# A nanobody against an RNase H type-1 domain protein

The target is an RNase H type-1 domain-containing protein from Phenylobacterium, or possibly one domain of it.

Target sequence: MSKTTRIWTQSSYHPAFKCGGWAYVRDDASGVSGQAGGDRYTTPVRMALTGLITALKEAPKGAVAIHTDNAEVVRVGAMLAKGLQPQGDEAPEDDLDLWAQLAAALPGRPATFARSGPDPKTPNAFAGAWADLARDKANAKGVFSSAIPKPNLAKVAGL

Starting nanobody: QVQLQESGGGLVQAGGSLRLSCAASGRTFDLYRMGWFRQAPGKEREFVAAISLKSGRTNYADSVKGRFTISRDNAKNTVYLQMNSLKPEDTAVYYCAAGDRGPPFWSYNYWGQGTQVTVSS

Here is the predicted structure of the unmutated complex.
């Protein structure tokens, strides 16, 4: 038997400093895990894609349900999961390197994309808070990633 | 259906500058994006810079940010790569590339023959 892997990923961006953060919570057969990271001289879409790609890289094989508040990631990701491509003016113009990496991470598994809402009692809200912290850390430190500590993950609501 | 012609390569001392040009001809109406890639001996081809032909947005590899500038002549299907503060590590064959939004949407479908840039120390 295999359990559907659930991923909640969020990003955060400071337009004045052009720094950003990302975080995810992943619930799979091995339990709950998560990471956060950030970068300078970045964009909101780059942070959203980086977080999602990172969460997918070590996810177990099998179905995945992805939650994020980034509408473009939901729209384009859902198409890529079905082997489809956005056409014409609907195709992303930037961050093509990361879109290619997302597309490479999806084959061989059923994947669903849902846009997360503002409910504070969700893994989405937890990931958002960690993305904010990571954004501020990246402003000082530059590019990084690190595991979210297990004691913090034990407090995630809405699993 | 699209031909890309690079020019402007050559030999330059470290710290110097070069300007590469790429002219697109043929069925250019459908082109969406143009950019520059480079390949040093024994290494994989790597992205350098790109410009959207609709929005004018630019994108750069981290290794060239602040030193290289991609631009476009709006009246022609020609893009330029201004390369300043050149380093020996920038030595490579530079390729112009263009894409027409074919699947996948991130692909570059047309490639030039390349122009050599050599930066001596």
């Amino acid at each position: 038997m295999s359990k559907t892997t659930r991923i909640w990923t969020q990003s955060s961006y400071h337009p004045a400093f052009k720094c950003g953060g990302w975080a995810y919570v992943r619930d799979d057969a091995s339990g709950v895990s998560g990471q956060a990271g950030g970068d300078r001289y970045t964009t909101p879409v780059r942070m959203a894609l980086t977080g999602l790609i990172t969460a997918l890289k070590e996810a177990p094989k099998g179905a995945v349900a992805i939650h994020t508040d980034n509408a473009e990631v939901v729209r384009v990701g859902a198409m890529l999961a079905k082997g489809l491509q956005p056409q014409g003016d609907e195709a992303p113009e930037d961050d093509l390197d990361l879109w290619a990496q997302l597309a490479a991470a999806l084959p061989g598994r059923p994947a669903t994309f849902a846009r997360s809402g503002p409910d504070p009692k969700t893994p989405n809200a937890f990931a958002g808070a960690w993305a904010d912290l990571a954004r501020d850390k990246a402003n000082a430190k530059g590019v990084f990633s690190s595991a979210i500590p297990k004691p913090n993950l034990a407090k995630v609501a809405g699993l | 259906q699209v031909q890309l012609q690079e020019s402007g390569g050559g030999l330059v001392q470290a710290g110097g500058s070069l300007r590469l040009s790429c002219a697109a001809s043929g069925r250019t109406f459908d082109l969406y994006r143009m950019g520059w890639f480079r390949q040093a001996p024994g290494k994989e081809r790597e992205f350098v810079a790109a410009i959207s032909l609709k929005s004018g947005r630019t994108n750069y590899a981290d290794s060239v940010k602040g030193r290289f500038t991609i631009s476009r002549d709006n009246a022609k299907n020609t893009v330029y790569l201004q390369m300043n503060s050149l380093k020996p590590e920038d030595t490579a064959v530079y390729y112009c590339a263009a894409g027409d939004r074919g699947p996948p949407f991130w692909s570059y479908n047309y490639w030039g023959q390349g122009t050599q840039v050599t930066v001596s120390s």

Let's look at the site. An acidic target loop, including Glu93 and Asp94, lies beside a largely helical, hydrophobic patch formed by Val76, Leu80, Leu96, Trp99, Ala100 and Ala103. The nanobody's CDR1 and CDR2 meet the loop, while Phe105 and Trp106 of its CDR3 cover the patch.

Numbering is sequential along each chain, with no antibody scheme, and every substitution is in the nanobody. Each trial is compared with the working design, the best so far. All structures and outcomes are computed predictions, untested by experiment.

## 1. Gly99Ala

We begin with Gly99Ala in CDR3, where the glycine has no stable target contact. The predicted effect on affinity is detrimental, so we keep the starting design. The variant cannot be placed reliably on the target, and the contacts don't explain why.

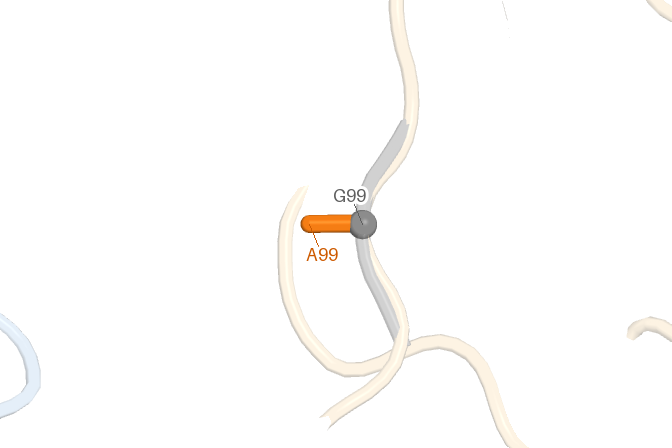
Gly99Ala is overlaid on the earlier pose, with the old side chain gray and the new one orange; target residues, blue in close-ups, are too distant to appear here. Dashes in these pictures mark polar contacts in a single prediction; some don't hold up in repeat predictions, and the text doesn't count them.

## 2. Tyr32Arg + Trp106Tyr

In CDR1, Tyr32 touches target Glu93 and hydrogen-bonds to the backbone of Pro92 and Glu93. In CDR3, Trp106 lies against target Leu80, Gln85, Leu96, Trp99, Ala100 and Ala103. Once Tyr32Arg + Trp106Tyr is introduced, the nanobody is predicted to bind more tightly, and both carry forward.

Arg32 has no lasting contact, while Tyr106 retains target Leu96, Ala100 and Ala103. Binder Asn59 gains a hydrogen bond to target Asp97, and binder Pro103 meets target Gln85, while binder Arg33 and Arg101 lose polar contacts. The interface may be resettling, and we can't credit either substitution alone.

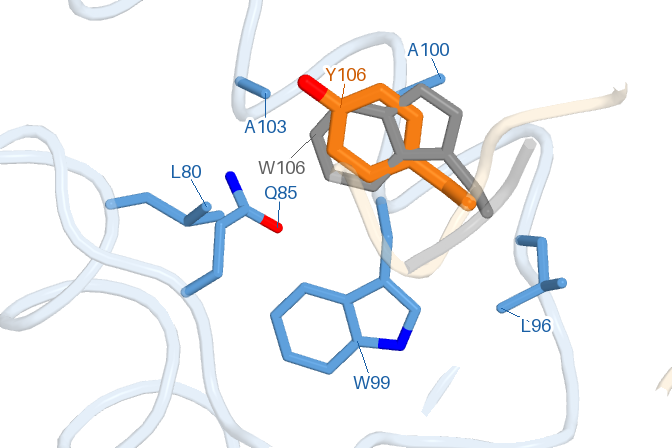
Trp106Tyr is shown with target Leu80, Gln85, Leu96, Trp99, Ala100 and Ala103.

## 3. Ser55Thr

Ser55, in CDR2, hydrogen-bonds to target Glu93. Taken alone, the Ser55Thr variant is expected to bind about as tightly as the working design, so serine stays. Threonine rests against target Glu93 and hydrogen-bonds to Asp94, probably an even trade of one acidic partner for another.

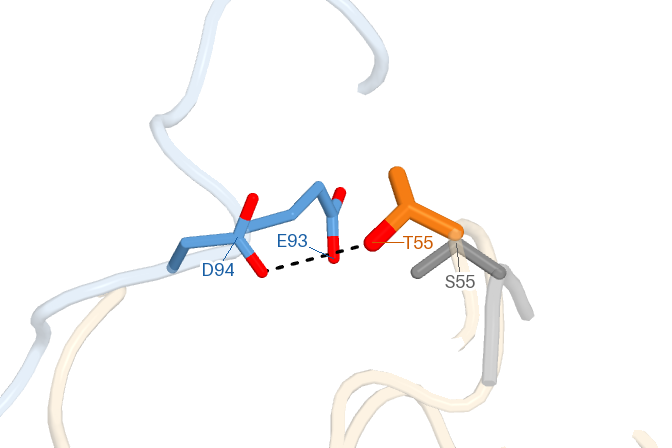
Ser55Thr is shown beside target Glu93 and Asp94.

## 4. Gly99Ala

We return to binder Gly99, still without a stable contact, but now alongside Arg32 and Tyr106. If Gly99Ala is introduced, the computed verdict for binding is improvement, and we keep it.

Alanine has no stable contact either. However, binder Arg57 shifts its packing from target Asp94 to Glu93, and binder Asn59 leaves target Asp97 for Asp94 and the Glu93 backbone. Binder Pro103 loosens from target Gln85. Perhaps alanine restricts CDR3 to a shape that suits this background. Notice that the same substitution has given opposite outcomes in two designs.

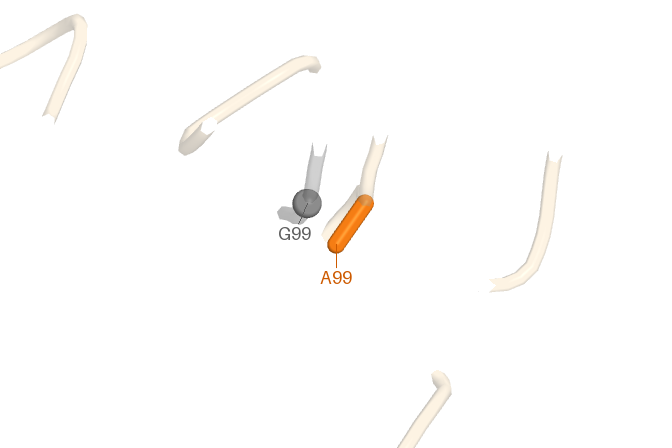
Gly99Ala is shown, with no target residue near enough to draw.

## 5. Ser55Thr

In this working design, binder Ser55 still hydrogen-bonds to target Glu93. From what the model predicts, Ser55Thr likely has no effect on binding, and we retain serine. Threonine preserves the bond, presumably through its own hydroxyl, although binder Arg57 no longer rests against target Glu93.

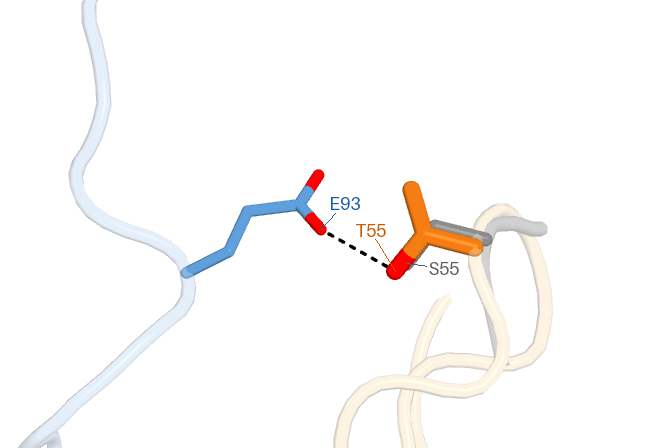
Ser55Thr is shown beside target Glu93.

## 6. Arg57Lys + Tyr106Phe

Arg57, in CDR2, leans on target Glu93 and forms salt bridges with Glu93 and Asp94. Binder Tyr106 now contacts target Leu96, Trp99, Ala100 and Ala103. In the modelled complex, Arg57Lys + Tyr106Phe is an affinity-reducing change, so neither is kept.

Lysine only grazes the two acids, and phenylalanine loses target Trp99. Arginine's broad guanidinium may span the acids better, or the tyrosine hydroxyl may matter; this pair can't tell us which.

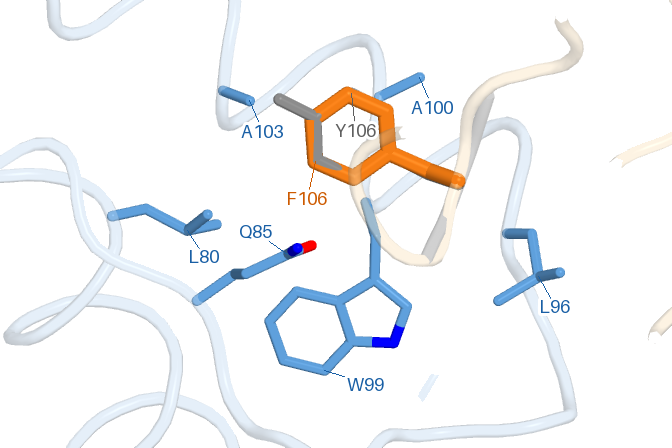
Tyr106Phe is shown with target residues including Leu96, Trp99, Ala100 and Ala103.

## 7. Tyr106Gly

Now consider Tyr106Gly, at the ring that covers target Leu96, Trp99, Ala100 and Ala103. The predicted effect on affinity is strongly detrimental, and tyrosine stays. No reliable bound arrangement emerges. Glycine probably leaves the hydrophobic patch uncovered and makes CDR3 more flexible.

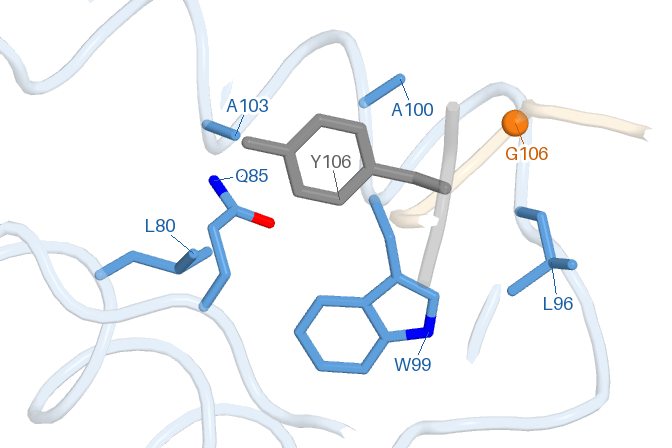
Tyr106Gly is shown with target residues including Leu96, Trp99, Ala100 and Ala103.

## 8. Ser55Gly

Back in CDR2, Ser55 has its hydrogen bond to target Glu93. Once Ser55Gly is introduced, the nanobody becomes a much weaker predicted binder, so we discard the variant. Its position on the target is uncertain. Since threonine is tolerated, the cost may come from glycine's extra backbone freedom, perhaps together with the missing hydroxyl.

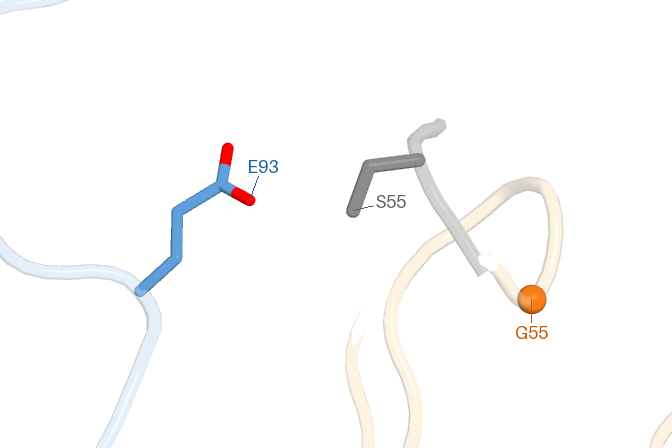
Ser55Gly is overlaid on the earlier pose beside target Glu93.

## 9. Ser52Leu

Ser52, also in CDR2, has no consistent target contact. Taken alone, the Ser52Leu variant is predicted to bind more tightly than the working design, and takes its place.

Leucine settles against target Glu93, plausibly along the nonpolar stem of that side chain. Binder Asn59 adds a hydrogen bond to the target Leu96 backbone, and binder Phe105 gains contact and a backbone hydrogen bond with target Gln85. These gains seem to outweigh the loss of binder Ser55's bond to target Glu93.

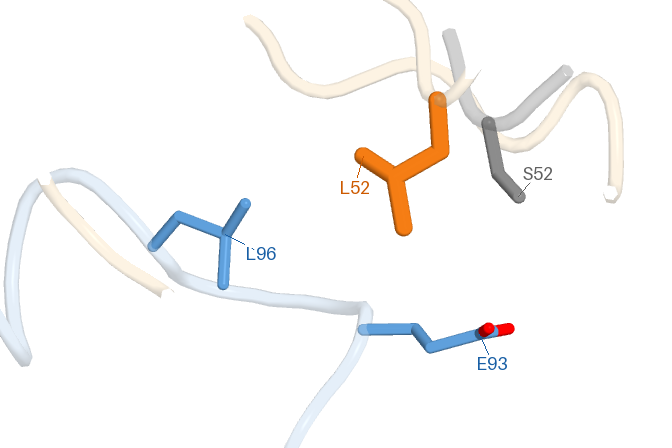
Ser52Leu is shown with target Glu93 and Leu96.

## 10. Asn59Phe

Asn59, in CDR2, now hydrogen-bonds to the backbone of target Glu93, Asp95 and Leu96, and sits against Asp94 and Leu96. If Asn59Phe is introduced, the computed verdict is severe impairment of binding, and asparagine stays. The model finds no convincing placement. A phenyl ring can't make those hydrogen bonds and may also crowd the loop.

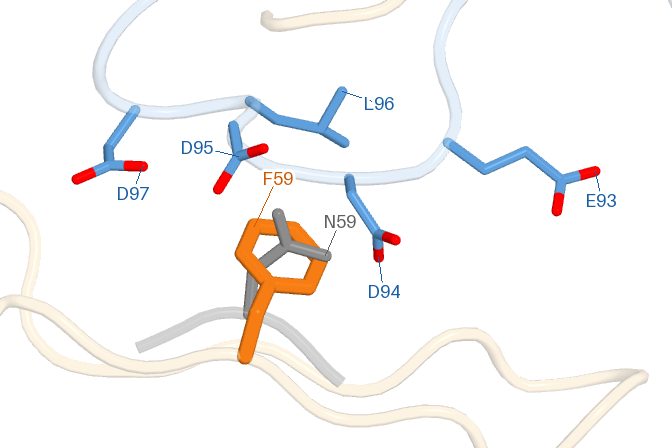
Asn59Phe is shown with target Glu93 through Asp97.

## 11. Asn59Ser

Asn59Ser puts a small polar residue where the amide meets that same target backbone. From what the model predicts, it likely diminishes binding greatly, so we set it aside. Serine merely brushes target Asp94, and binder Phe105 loses its hold on target Gln85. Polarity alone seems insufficient without asparagine's reach and bonding geometry.

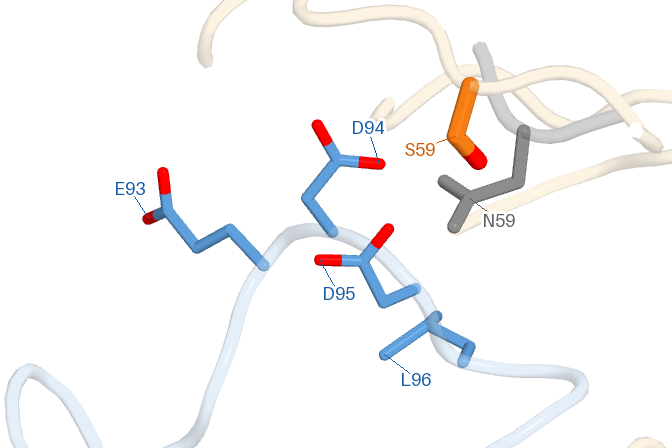
Asn59Ser is shown with target Glu93 through Leu96.

## 12. Ser55Thr + Tyr106Ser

At this point binder Ser55 only skims target Glu93, while binder Tyr106 contacts target Trp99, Ala100 and Ala103. For the modelled complex, Ser55Thr + Tyr106Ser is a sharply affinity-reducing change, and neither carries forward. We get no dependable structure of the complex. Earlier trials point suspicion at the lost ring, although Tyr106Ser is not tested alone.

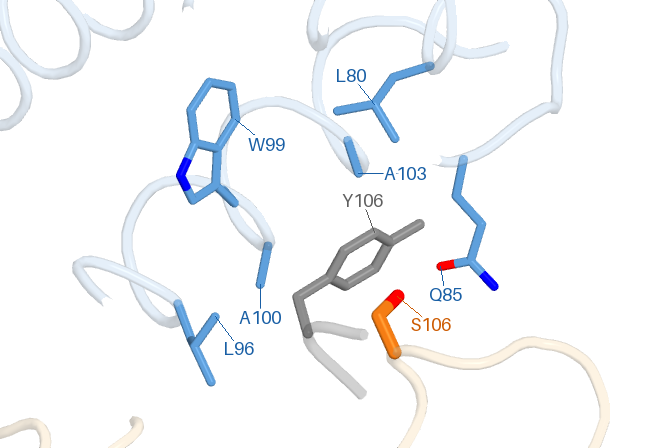
Tyr106Ser is overlaid on the earlier pose with target residues including Leu96, Trp99, Ala100 and Ala103.

## 13. Pro104Ser + Phe105Val

In CDR3, Pro104 lightly touches target Gln85. Its neighbor Phe105 sits among target Val76, Gln85, Pro86, Ala91, Pro92, Leu96 and Trp99, with a backbone hydrogen bond to Gln85. The predicted effect of Pro104Ser + Phe105Val on affinity is strongly detrimental, so the working design stands.

The variant has no trustworthy placement. Valine may underfill the hydrophobic pocket, and losing proline may slacken the loop, but we can't separate the two.

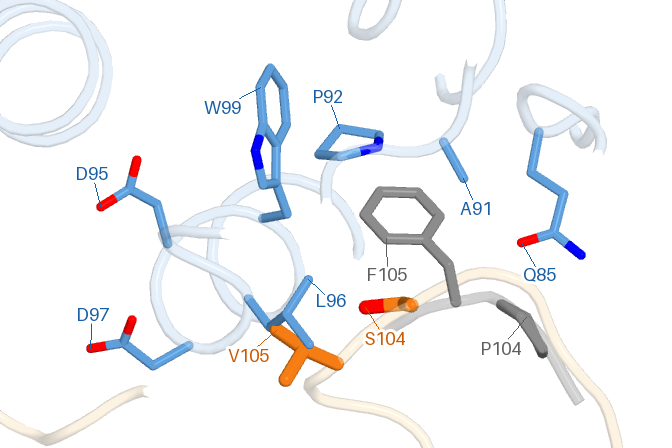
Pro104Ser + Phe105Val is overlaid on the earlier pose with target residues including Gln85, Ala91, Pro92, Leu96 and Trp99.

## 14. Asn59Val

Binder Asn59 still bonds to the backbone of target Glu93, Asp95 and Leu96. Once Asn59Val is introduced, the nanobody is expected to be a far weaker binder, and we keep asparagine. No clear binding mode emerges. Valine is similar in size but nonpolar, so all three replacements suggest a need for the amide.

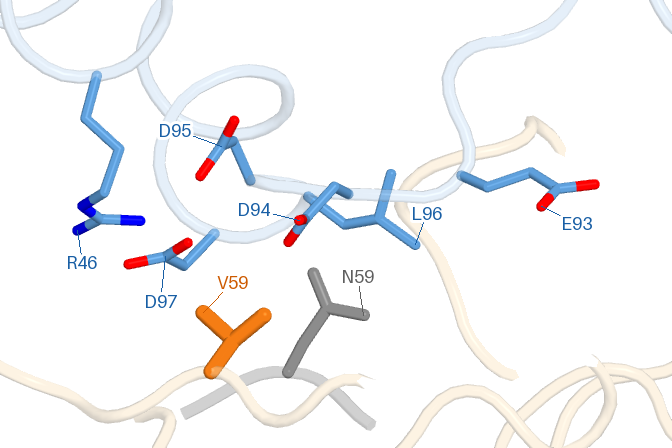
Asn59Val is shown with target Arg46 and Glu93 through Asp97.

## 15. Pro103Val

Pro103, in CDR3, makes only glancing contact with target Gln85. Taken alone, the Pro103Val variant is predicted to bind far more tightly than the working design, and we adopt it.

Valine has no persistent target contact. Binder Ser55 regains its hydrogen bond to target Glu93, binder Arg57 loses its salt bridge to that residue, and binder Phe105 loses its backbone bond to target Gln85. These contacts don't explain so large a gain; a change in loop shape is one possibility.

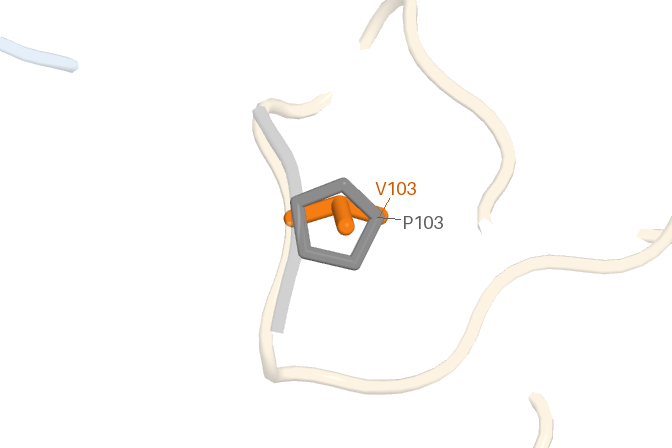
Pro103Val is shown, with no target residue near enough to draw.

## What this target wants

The best design overall carries Tyr32Arg + Ser52Leu + Gly99Ala + Pro103Val + Trp106Tyr. Its interface is confidently modelled, and its predicted binding is far better than at the start.

Final nanobody: QVQLQESGGGLVQAGGSLRLSCAASGRTFDLRRMGWFRQAPGKEREFVAAILLKSGRTNYADSVKGRFTISRDNAKNTVYLQMNSLKPEDTAVYYCAAADRGVPFYSYNYWGQGTQVTVSS

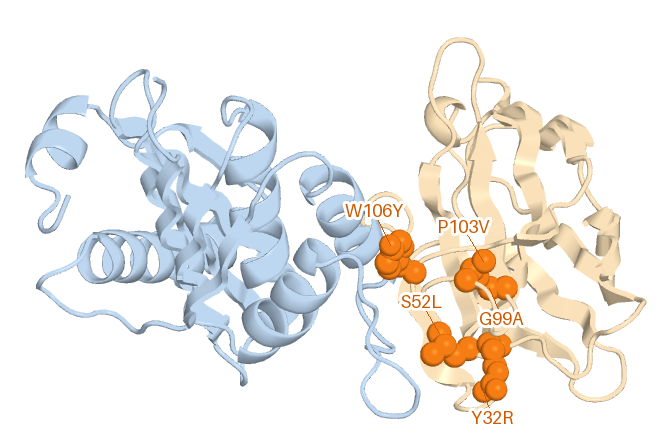
The whole final complex is shown with the target pale blue, the binder pale orange and the substituted side chains as orange spheres.

On the hydrophobic patch, the predictions favor two aromatic binder residues: Phe105 in the pocket lined by target Val76, Leu96 and Trp99, and Tyr106 over target Trp99, Ala100 and Ala103.

Along the acidic loop, they favor a CDR2 with an amide at 59 to bond to the target backbone, leucine at 52 and a small hydroxyl residue at 55. Binder Arg57 supplies a salt bridge to target Asp94. The framework adds contacts that no trial probes: Phe47 with target Asp97, Asp62 with target Arg46, and Lys65 with target Asp39.

The predictions argue against glycine at binder position 55 or 106, against replacing Asn59, and against the paired substitutions that shrink Phe105 or Tyr106. They also favor binder Ala99 and Val103, which probably act through the shape of CDR3. As Gly99Ala shows, such indirect effects can depend on the rest of the design.